User: The target is a molybdenum cofactor guanylyltransferase from a Gammaproteobacteria bacterium.

Target sequence: MKATGIILAGGKSSRMNYQDKAWLPYEGEPLIHRAINRLSPQVTQILISKNSSDQRYKKLLYTCIPDLNANFDGPLAGILACSSHVTNPLCLIIPCDTPNVPRNLKSLLLPHLGAADAAIPRFGGDCQPLFILAKTSRLGSIAPYISAGGRSVKGWLRNLSIAQVDFMSKEPFKNVNSPEQLK

Starting nanobody, numbered sequentially along the chain: DVQLVESGGGLVQPGGSLRLSCAYSGSTSGIYSLDWYRQAPGKERELVAGIIIDRDGYADSTNYADSVKGRFTISRDSAKNTVYLQMNSLKPEDTAVYYCNAFGYFGGEFQDYWGQGTQVTVSS

Predicted structure:
């Protein structure tokens, strides 16, 4: 089944002097470039959710979509903003600040999806809720969740049927949070 | 410091083909993307095709502007330090100066380097 990739490319960090984290170097390479390269072999469309006006987004030939609502931001806002641009029956959603996201994440999650609305990784009882293989039809549930006062991805996922897929390590899902992890 | 030299431009009839080459040299290990831009007379420079280099040795990611999808192909020969733009089914609106661009991380910041450009003219 074909999938649309959604890269959650945003968030400024006080530990990074409020710069657009997507354009910070990881071993000299922009985090957003790394995310694109890891996602592109798994999907047929890539959408980038951004929340800054960094001019370097113009160097990308992928559709970059800002948040739609000033009263609502964060990862779920990014997913909602991208949802009207999705052209495939599945969405593979990842954050940009996880430099080692598996290149085969879709292949690892898809066999477990079945009748569920989405599949997410789990390690040692801890779910990784920002790494999501979702049926595109279920993205329509975001707007009602927000209208009822919801804001978080994890909260939205609780309203869905979720397949949790066990992984042997948390390392692929670790994010970078400090200047020492970036060059 | 990266140097870029484009070649392969010329005059071609509508429906024809050209292959542009861009040889890059200097501090090439810092390059993370290689792109082709074009600038038609009286217009802004626009991104046409791009390669995001996979530094882990997997396949590079390539993409295209909508105006050239299906007609143009970007590729890279890392052994020759050369990026190519194969242009098929050329149209008069493809007439422009074509520029090669390298984007990389040098001296603690991201920088662009540009070639001098090569003229492509599509005219009957």
């Amino acid at each position: 089944m074909k999938a649309t990739g959604i890269i959650l490319a945003g968030g400024k960090s006080s530990r990074m002097n409020y710069q657009d984290k997507a354009w910070l170097p990881y071993e000299g390479e922009p985090l957003i470039h790394r995310a694109i390269n890891r996602l592109s072999p798994q999907v047929t469309q890539i959408l980038i959710s951004k929340n800054s006006s960094d001019q370097r987004y113009k160097k990308l030939l992928y559709t970059c979509i800002p948040d739609l609502n000033a009263n609502f931001d964060g990862p779920l806002a990014g997913i909602l903003a991208c949802s009207s641009h999705v052209t495939n029956p599945l969405c593979l959603i990842i954050p940009c600040d996880t430099p080692n996201v598996p290149r085969n994440l879709k292949s690892l999650l898809l066999p477990h999806l079945g009748a569920a609305d989405a599949a997410i990784p789990r390690f040692g009882g801890d779910c990784q809720p920002l790494f999501i293989l979702a049926k595109t039809s279920r993205l329509g549930s975001i707007a009602p969740y927000i209208s009822a006062g919801g804001r978080s991805v994890k909260g939205w996922l609780r309203n869905l049927s979720i397949a949790q897929v066990d992984f042997m390590s948390k390392e692929p899902f670790k994010n970078v949070n400090s200047p020492e992890q970036l060059k | 410091d990266v140097q870029l030299v484009e070649s392969g431009g010329g005059l071609v009839q509508p429906g024809g083909s050209l292959r542009l080459s861009c040889a890059y040299s200097g501090s090439t290990s810092g390059i993370y993307s290689l792109d082709w831009y074009r600038q038609a007379p009286g217009k802004e420079r626009e991104l046409v095709a791009g390669i995001i280099i996979d530094r882990d040795g997997y396949a590079d990611s390539t993409n295209y502007a909508d105006s050239v999808k299906g007609r143009f192909t970007i590729s890279r020969d890392s052994a020759k330090n050369t990026v190519y733009l194969q242009m098929n089914s050329l149209k008069p609106e493809d007439t422009a100066v074509y520029y090669c661009n390298a984007f990389g991380y040098f001296g603690g910041e991201f920088q662009d380097y540009w070639g001098q450009g090569t003229q492509v003219t599509v005219s009957s």

Advisor: Every structure and outcome here comes from a computational prediction, with nothing measured in a lab.

User: What does G30S/D56E do to the nanobody?

Advisor: It is predicted to bind better, and it becomes the working design. In CDR2, Asp56 forms salt bridges with the target's Arg34, Arg38 and Arg103. The longer Glu56 keeps them and also lies against Arg34, though it comes near the like-charged target Glu29. Position 30, in CDR1, makes no lasting contact as either residue. Better reach into the arginine cluster may explain the gain, but the paired replacements cannot be separated.

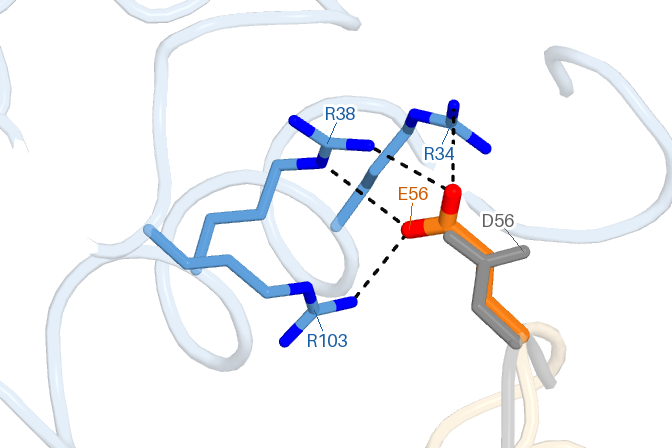
D56E beside target Arg34, Arg38 and Arg103, with the old side chain gray, the new one orange and target residues blue. The close-ups each come from a single predicted structure, whose polar contacts are dashed; some don't hold up in repeat predictions, and the text doesn't count them.

User: What about I52S/I53H, also in CDR2?

Advisor: Predicted binding is greatly reduced. In the working design, Ile52 rests against His33 and Ile36 of a target helix, and the backbone of Ile53 hydrogen-bonds to target Asn37. The variant cannot be placed reliably, so its contacts are unknown. Losing hydrophobic contact with the helix is a plausible cause, though either replacement could be responsible.

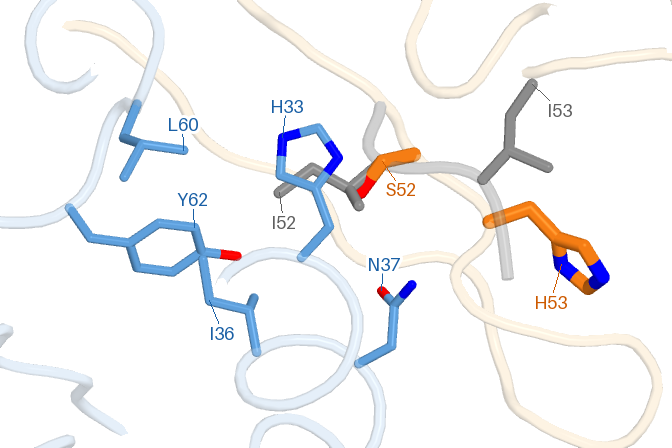
I52S/I53H laid onto the earlier design's pose, near target His33, Ile36 and Asn37.

User: How does D54E fare?

Advisor: It scores below the working design. Like Asp54, Glu54 touches target Asn37 and forms a salt bridge with target Arg103, so its own contacts do not explain the drop. The extra length may disturb the binder's loops: Arg55 loses contact with target Glu29, and Phe110 with target Trp23.

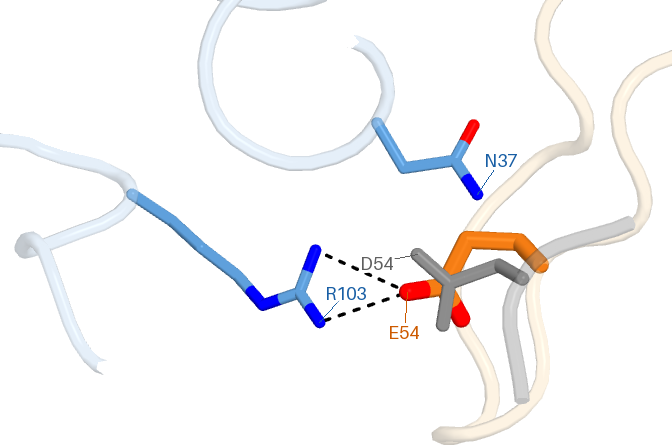
D54E with target Asn37 and Arg103.

User: And R55Y, next door?

Advisor: This replacement is predicted to be deleterious. The binder's Arg55 hydrogen-bonds to the backbone of Gly28 in a target loop and lies against Gly28 and Glu29. Tyr55 holds no lasting contact, and the neighboring Asp54 comes away from target Asn37. Those losses could matter, or the bulky ring may simply suit this spot poorly.

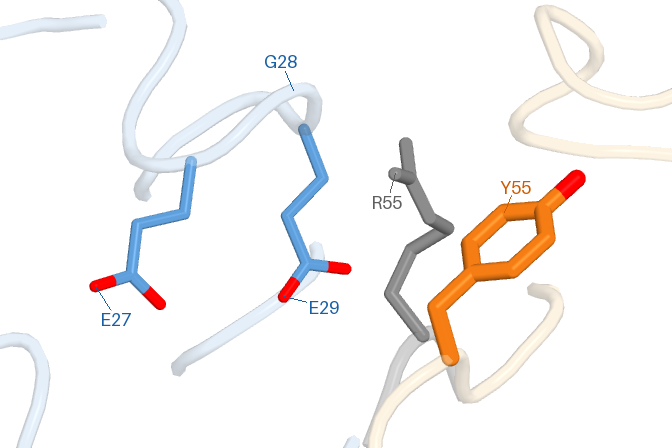
R55Y near target Glu27, Gly28 and Glu29.

User: What happens with Y32I/F110I?

Advisor: Predicted binding is essentially unchanged, so the working design stays. In CDR1, Tyr32 covers target Gly28, Glu29 and Pro30, whereas Ile32 meets Pro30 and His33. In CDR3, Phe110 touches target Trp23, Pro30 and Arg56, and Ile110 keeps only Arg56. Meanwhile the binder's Tyr105 gains a hydrogen bond to the Trp23 backbone and contacts with Gly28 and Glu29, perhaps compensating for the missing rings.

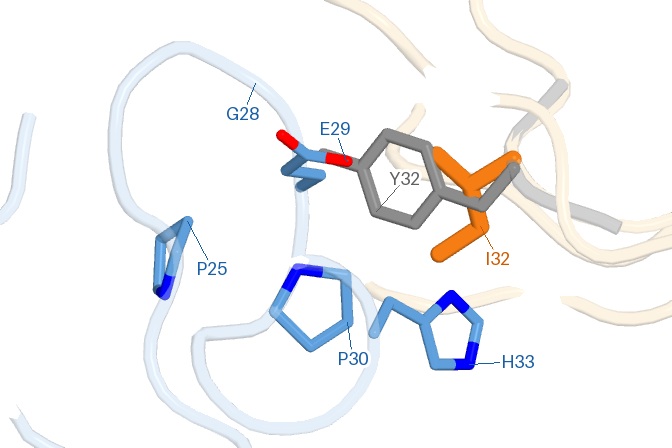
Y32I beside target Gly28, Glu29, Pro30 and His33.

User: What does I52T do by itself?

Advisor: The variant is predicted to bind far more weakly. Thr52 still touches target His33 but no longer reaches Ile36. Threonine is branched like isoleucine, yet shorter and more polar, which suggests that this part of the helix needs a full-sized hydrophobic partner.

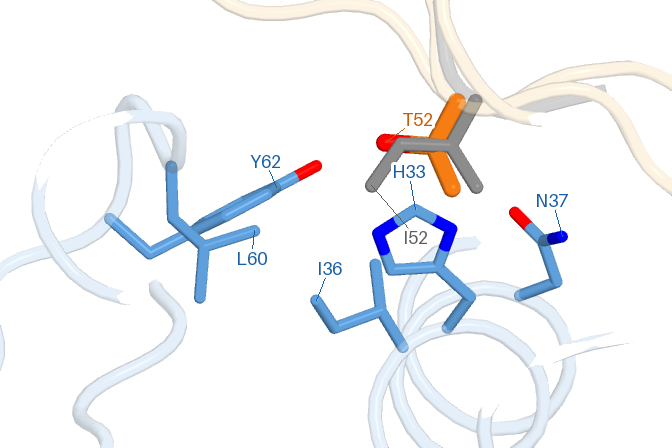
I52T facing target His33, Ile36 and Asn37.

User: How about R55H?

Advisor: It is predicted to be neutral and is not kept. Like tyrosine, His55 gives up the contacts with target Gly28 and Glu29, and Asp54 again leaves target Asn37. Here, though, the binder's Ile52 gains contact with Asn37 and Tyr105 with Gly28. The arginine's contacts therefore look dispensable, and their loss alone does not explain the tyrosine result.

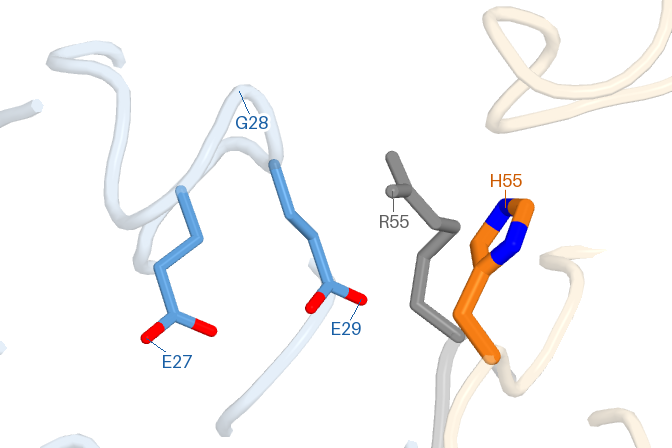
R55H near target Glu27, Gly28 and Glu29.

User: What comes of G50Q/Y58V?

Advisor: The pair scores level with the working design, which stays as it is. In CDR2, Gly50 only grazes target Leu61, while Gln50 lies against it and hydrogen-bonds to the backbone of Lys59 and Leu61. Val58 touches target Arg103, as Tyr58 does. The new hydrogen bonds bring no net gain, though the two replacements might offset each other.

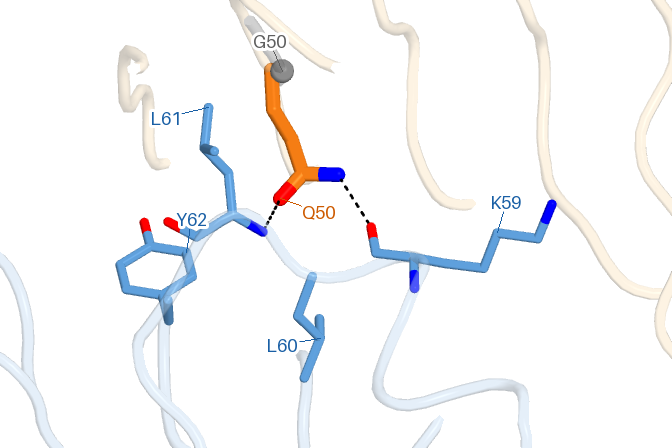
G50Q beside target Lys59, Leu60, Leu61 and Tyr62.

User: And E56M?

Advisor: It is predicted to bind worse. Methionine is about as long as glutamate but uncharged, so the salt bridges to target Arg34, Arg38 and Arg103 disappear, leaving only a glancing contact with Arg103. The binder's Phe103 also loses touch with target Arg56. The arginine cluster appears to need a negative charge, which length alone cannot supply.

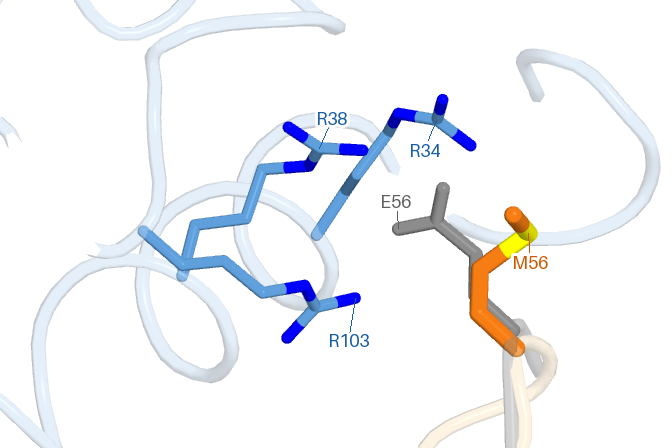
E56M with target Arg34, Arg38 and Arg103.

User: What is the effect of I52L/Y58A?

Advisor: Predicted binding is reduced. Leu52 keeps the contacts with target His33 and Ile36, but Ala58 hardly reaches target Arg103, and the binder's Phe110 leaves target Trp23. Lost cover for Arg103 may be the cost, or leucine's different branching may fit the helix less well. This round cannot distinguish the two.

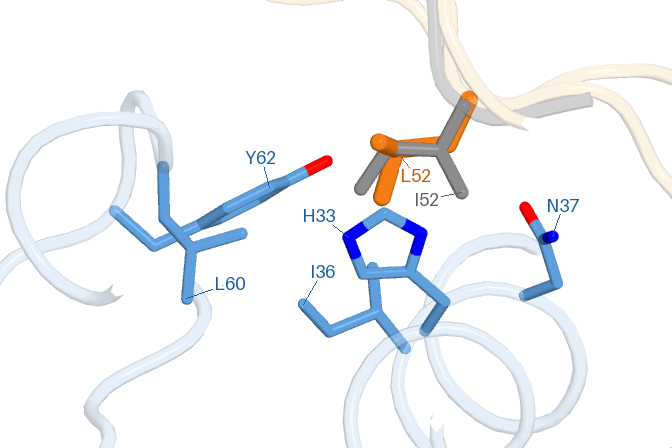
I52L facing target His33, Ile36 and Asn37.

User: What about I52T/Y58E?

Advisor: It scores far below the working design. No reliable binding arrangement emerges, so there is no telling whether Glu58 pairs with target Arg103, which Tyr58 rests against. Thr52 alone already causes a large drop, probably by losing target Ile36, and the added acid does not rescue it.

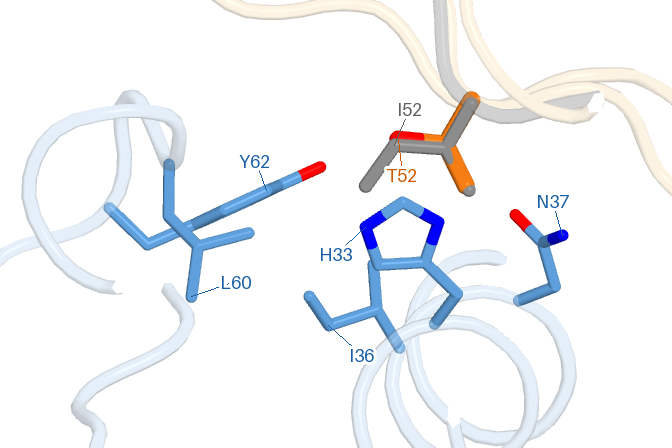
I52T with target His33, Ile36 and Asn37.

User: How does Y32N/G50R turn out?

Advisor: Predicted binding stays about the same, and neither replacement is carried forward. Asn32 keeps tyrosine's contacts with target Glu29 and Pro30 and hydrogen-bonds to the Gly28 backbone. Arg50 reaches target Lys59 and bonds to its backbone, but this brings two positive charges together, and the binder's Phe103 loses Lys59 and Trp23. Gains and losses may cancel.

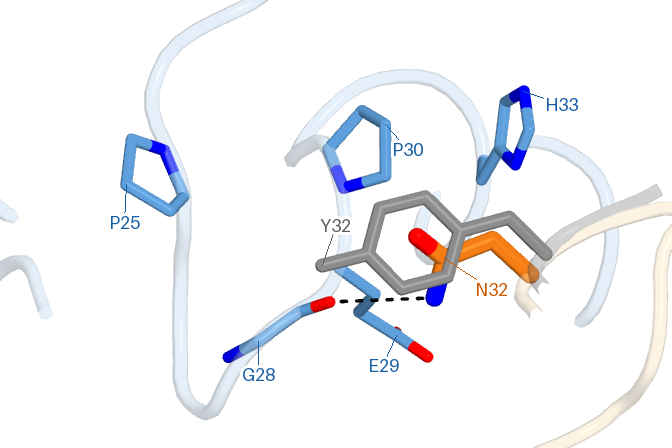
Y32N beside target Gly28, Glu29, Pro30 and His33.

User: What does Y32H/Y105R do?

Advisor: The pair is predicted to bind more tightly, and it becomes the working design. His32 hydrogen-bonds to the backbone of target Gly28 while keeping contact with Glu29 and Pro30. In CDR3, Tyr105 touches target Pro25, and Arg105 extends to Gly28 as well. Both may fit this loop better, but neither can take the credit alone, especially since Asn32 makes the same contacts in a round with no gain.

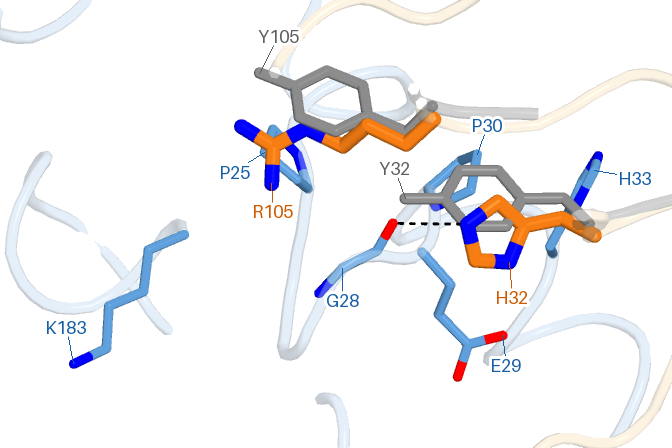
Y32H/Y105R along target Pro25, Gly28, Glu29 and Pro30.

User: From there, what about I53F/R105Q?

Advisor: It is predicted to be strongly deleterious. Phe53 keeps the backbone hydrogen bond to target Asn37, although the adjacent Asp54 loses contact with that residue. Gln105 retains target Pro25 but not Gly28. These modest changes do not fully explain so large a drop, which could stem from a bulkier CDR2, the missing arginine or both.

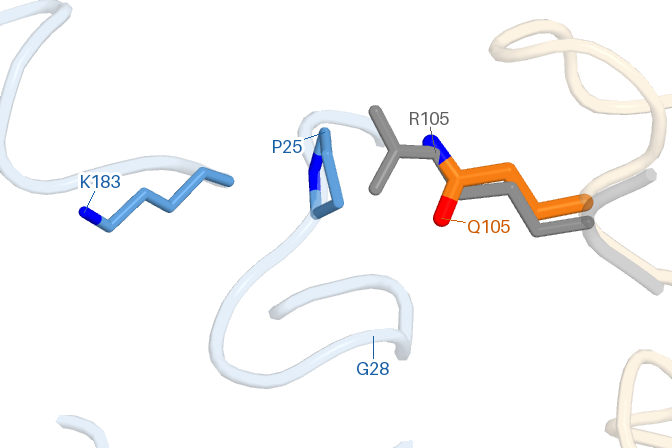
R105Q near target Pro25, Gly28 and Lys183.

User: And G50A/F110V?

Advisor: This variant is predicted to bind much worse. In the working design, Gly50 skims target Leu61 and Phe110 lies against target Pro25 and Pro30, but the variant has no dependable placement to compare. Aromatic rings pack well on proline, so valine may be too small. That remains uncertain, because Ala50 arrives with it and Ile110 is tolerated in an earlier pairing.

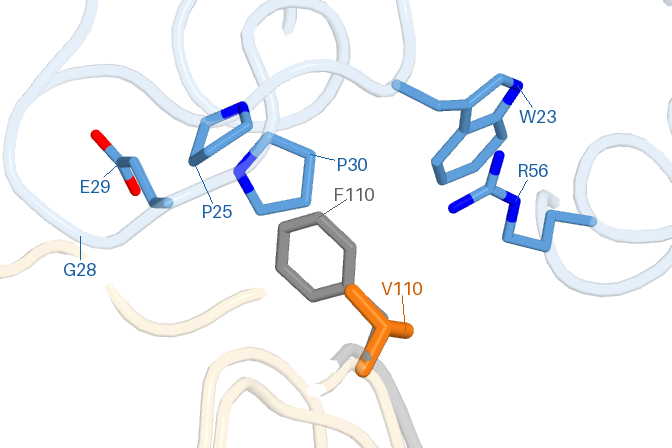
F110V near target Trp23, Pro25 and Pro30.

User: What does H32S do?

Advisor: Predicted binding is improved, and Ser32 joins the working design. It gives up histidine's hydrogen bond to target Gly28 and its contacts with Glu29 and Pro30, and instead hydrogen-bonds to target His33. As the only replacement in this round, it suggests that a small polar group directed at the helix is worth more here than a ring against the loop.

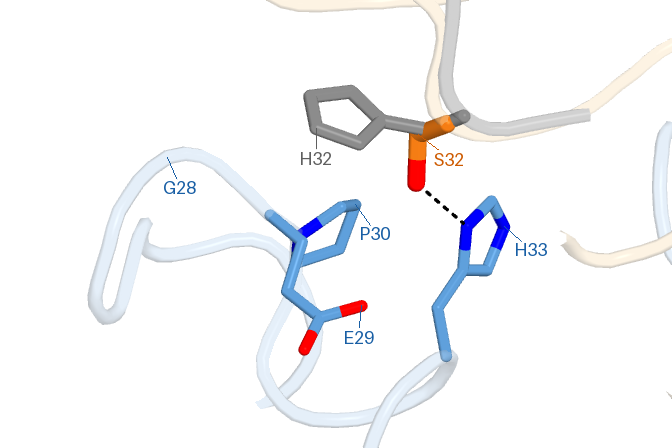
H32S beside target Gly28, Glu29, Pro30 and His33.

User: Which design comes out best overall?

Advisor: The one carrying G30S/Y32S/D56E/Y105R. It is predicted to bind far better than the starting nanobody, and its interface is modelled with confidence.

Its sequence is: DVQLVESGGGLVQPGGSLRLSCAYSGSTSSISSLDWYRQAPGKERELVAGIIIDREGYADSTNYADSVKGRFTISRDSAKNTVYLQMNSLKPEDTAVYYCNAFGRFGGEFQDYWGQGTQVTVSS

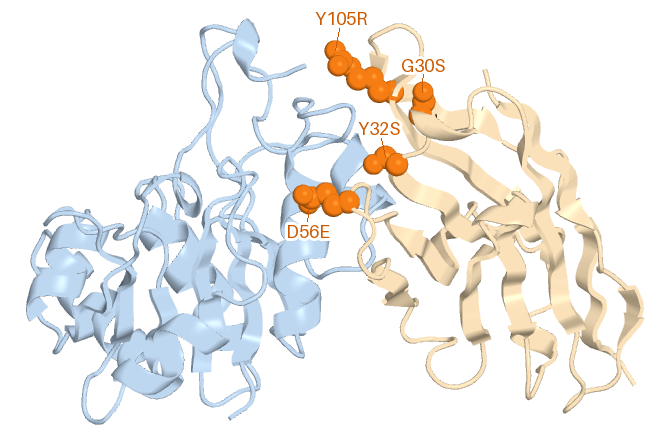
The whole final complex, with the target pale blue, the binder pale orange and side chains that differ from the start as orange spheres.

User: So what does this target want from a binder?

Advisor: The predictions favor a CDR2 that pairs hydrophobic contact with negative charge. The binder's Ile52 sits against target His33 and Ile36, Glu56 meets the cluster of Arg34, Arg38 and Arg103, and Asp54 adds a salt bridge to Arg103. Tyr58 also rests on Arg103, though valine is tolerated in one pairing. In CDR1, a small polar Ser32 that bonds to target His33 is preferred.

In CDR3, the best design has Arg105 on target Pro25 and Phe110 on Pro25, Glu29 and Pro30, although neither is tested alone. Other binder residues contribute without ever being varied: Phe103 lies against target Trp23, His33, Arg56 and Lys59, Asp112 pairs with Lys59, and the framework's Leu47, Ser61 and Asn63 engage the target around Asn37, Ser40 and Lys59 to Tyr62.

The predictions argue against a smaller, polar residue at binder position 52, loss of the charge at 56, a longer acid at 54 and tyrosine at 55. The pairs I53F/R105Q and G50A/F110V are also best avoided, and extra backbone hydrogen bonds from position 50 show no net benefit in the combinations tried.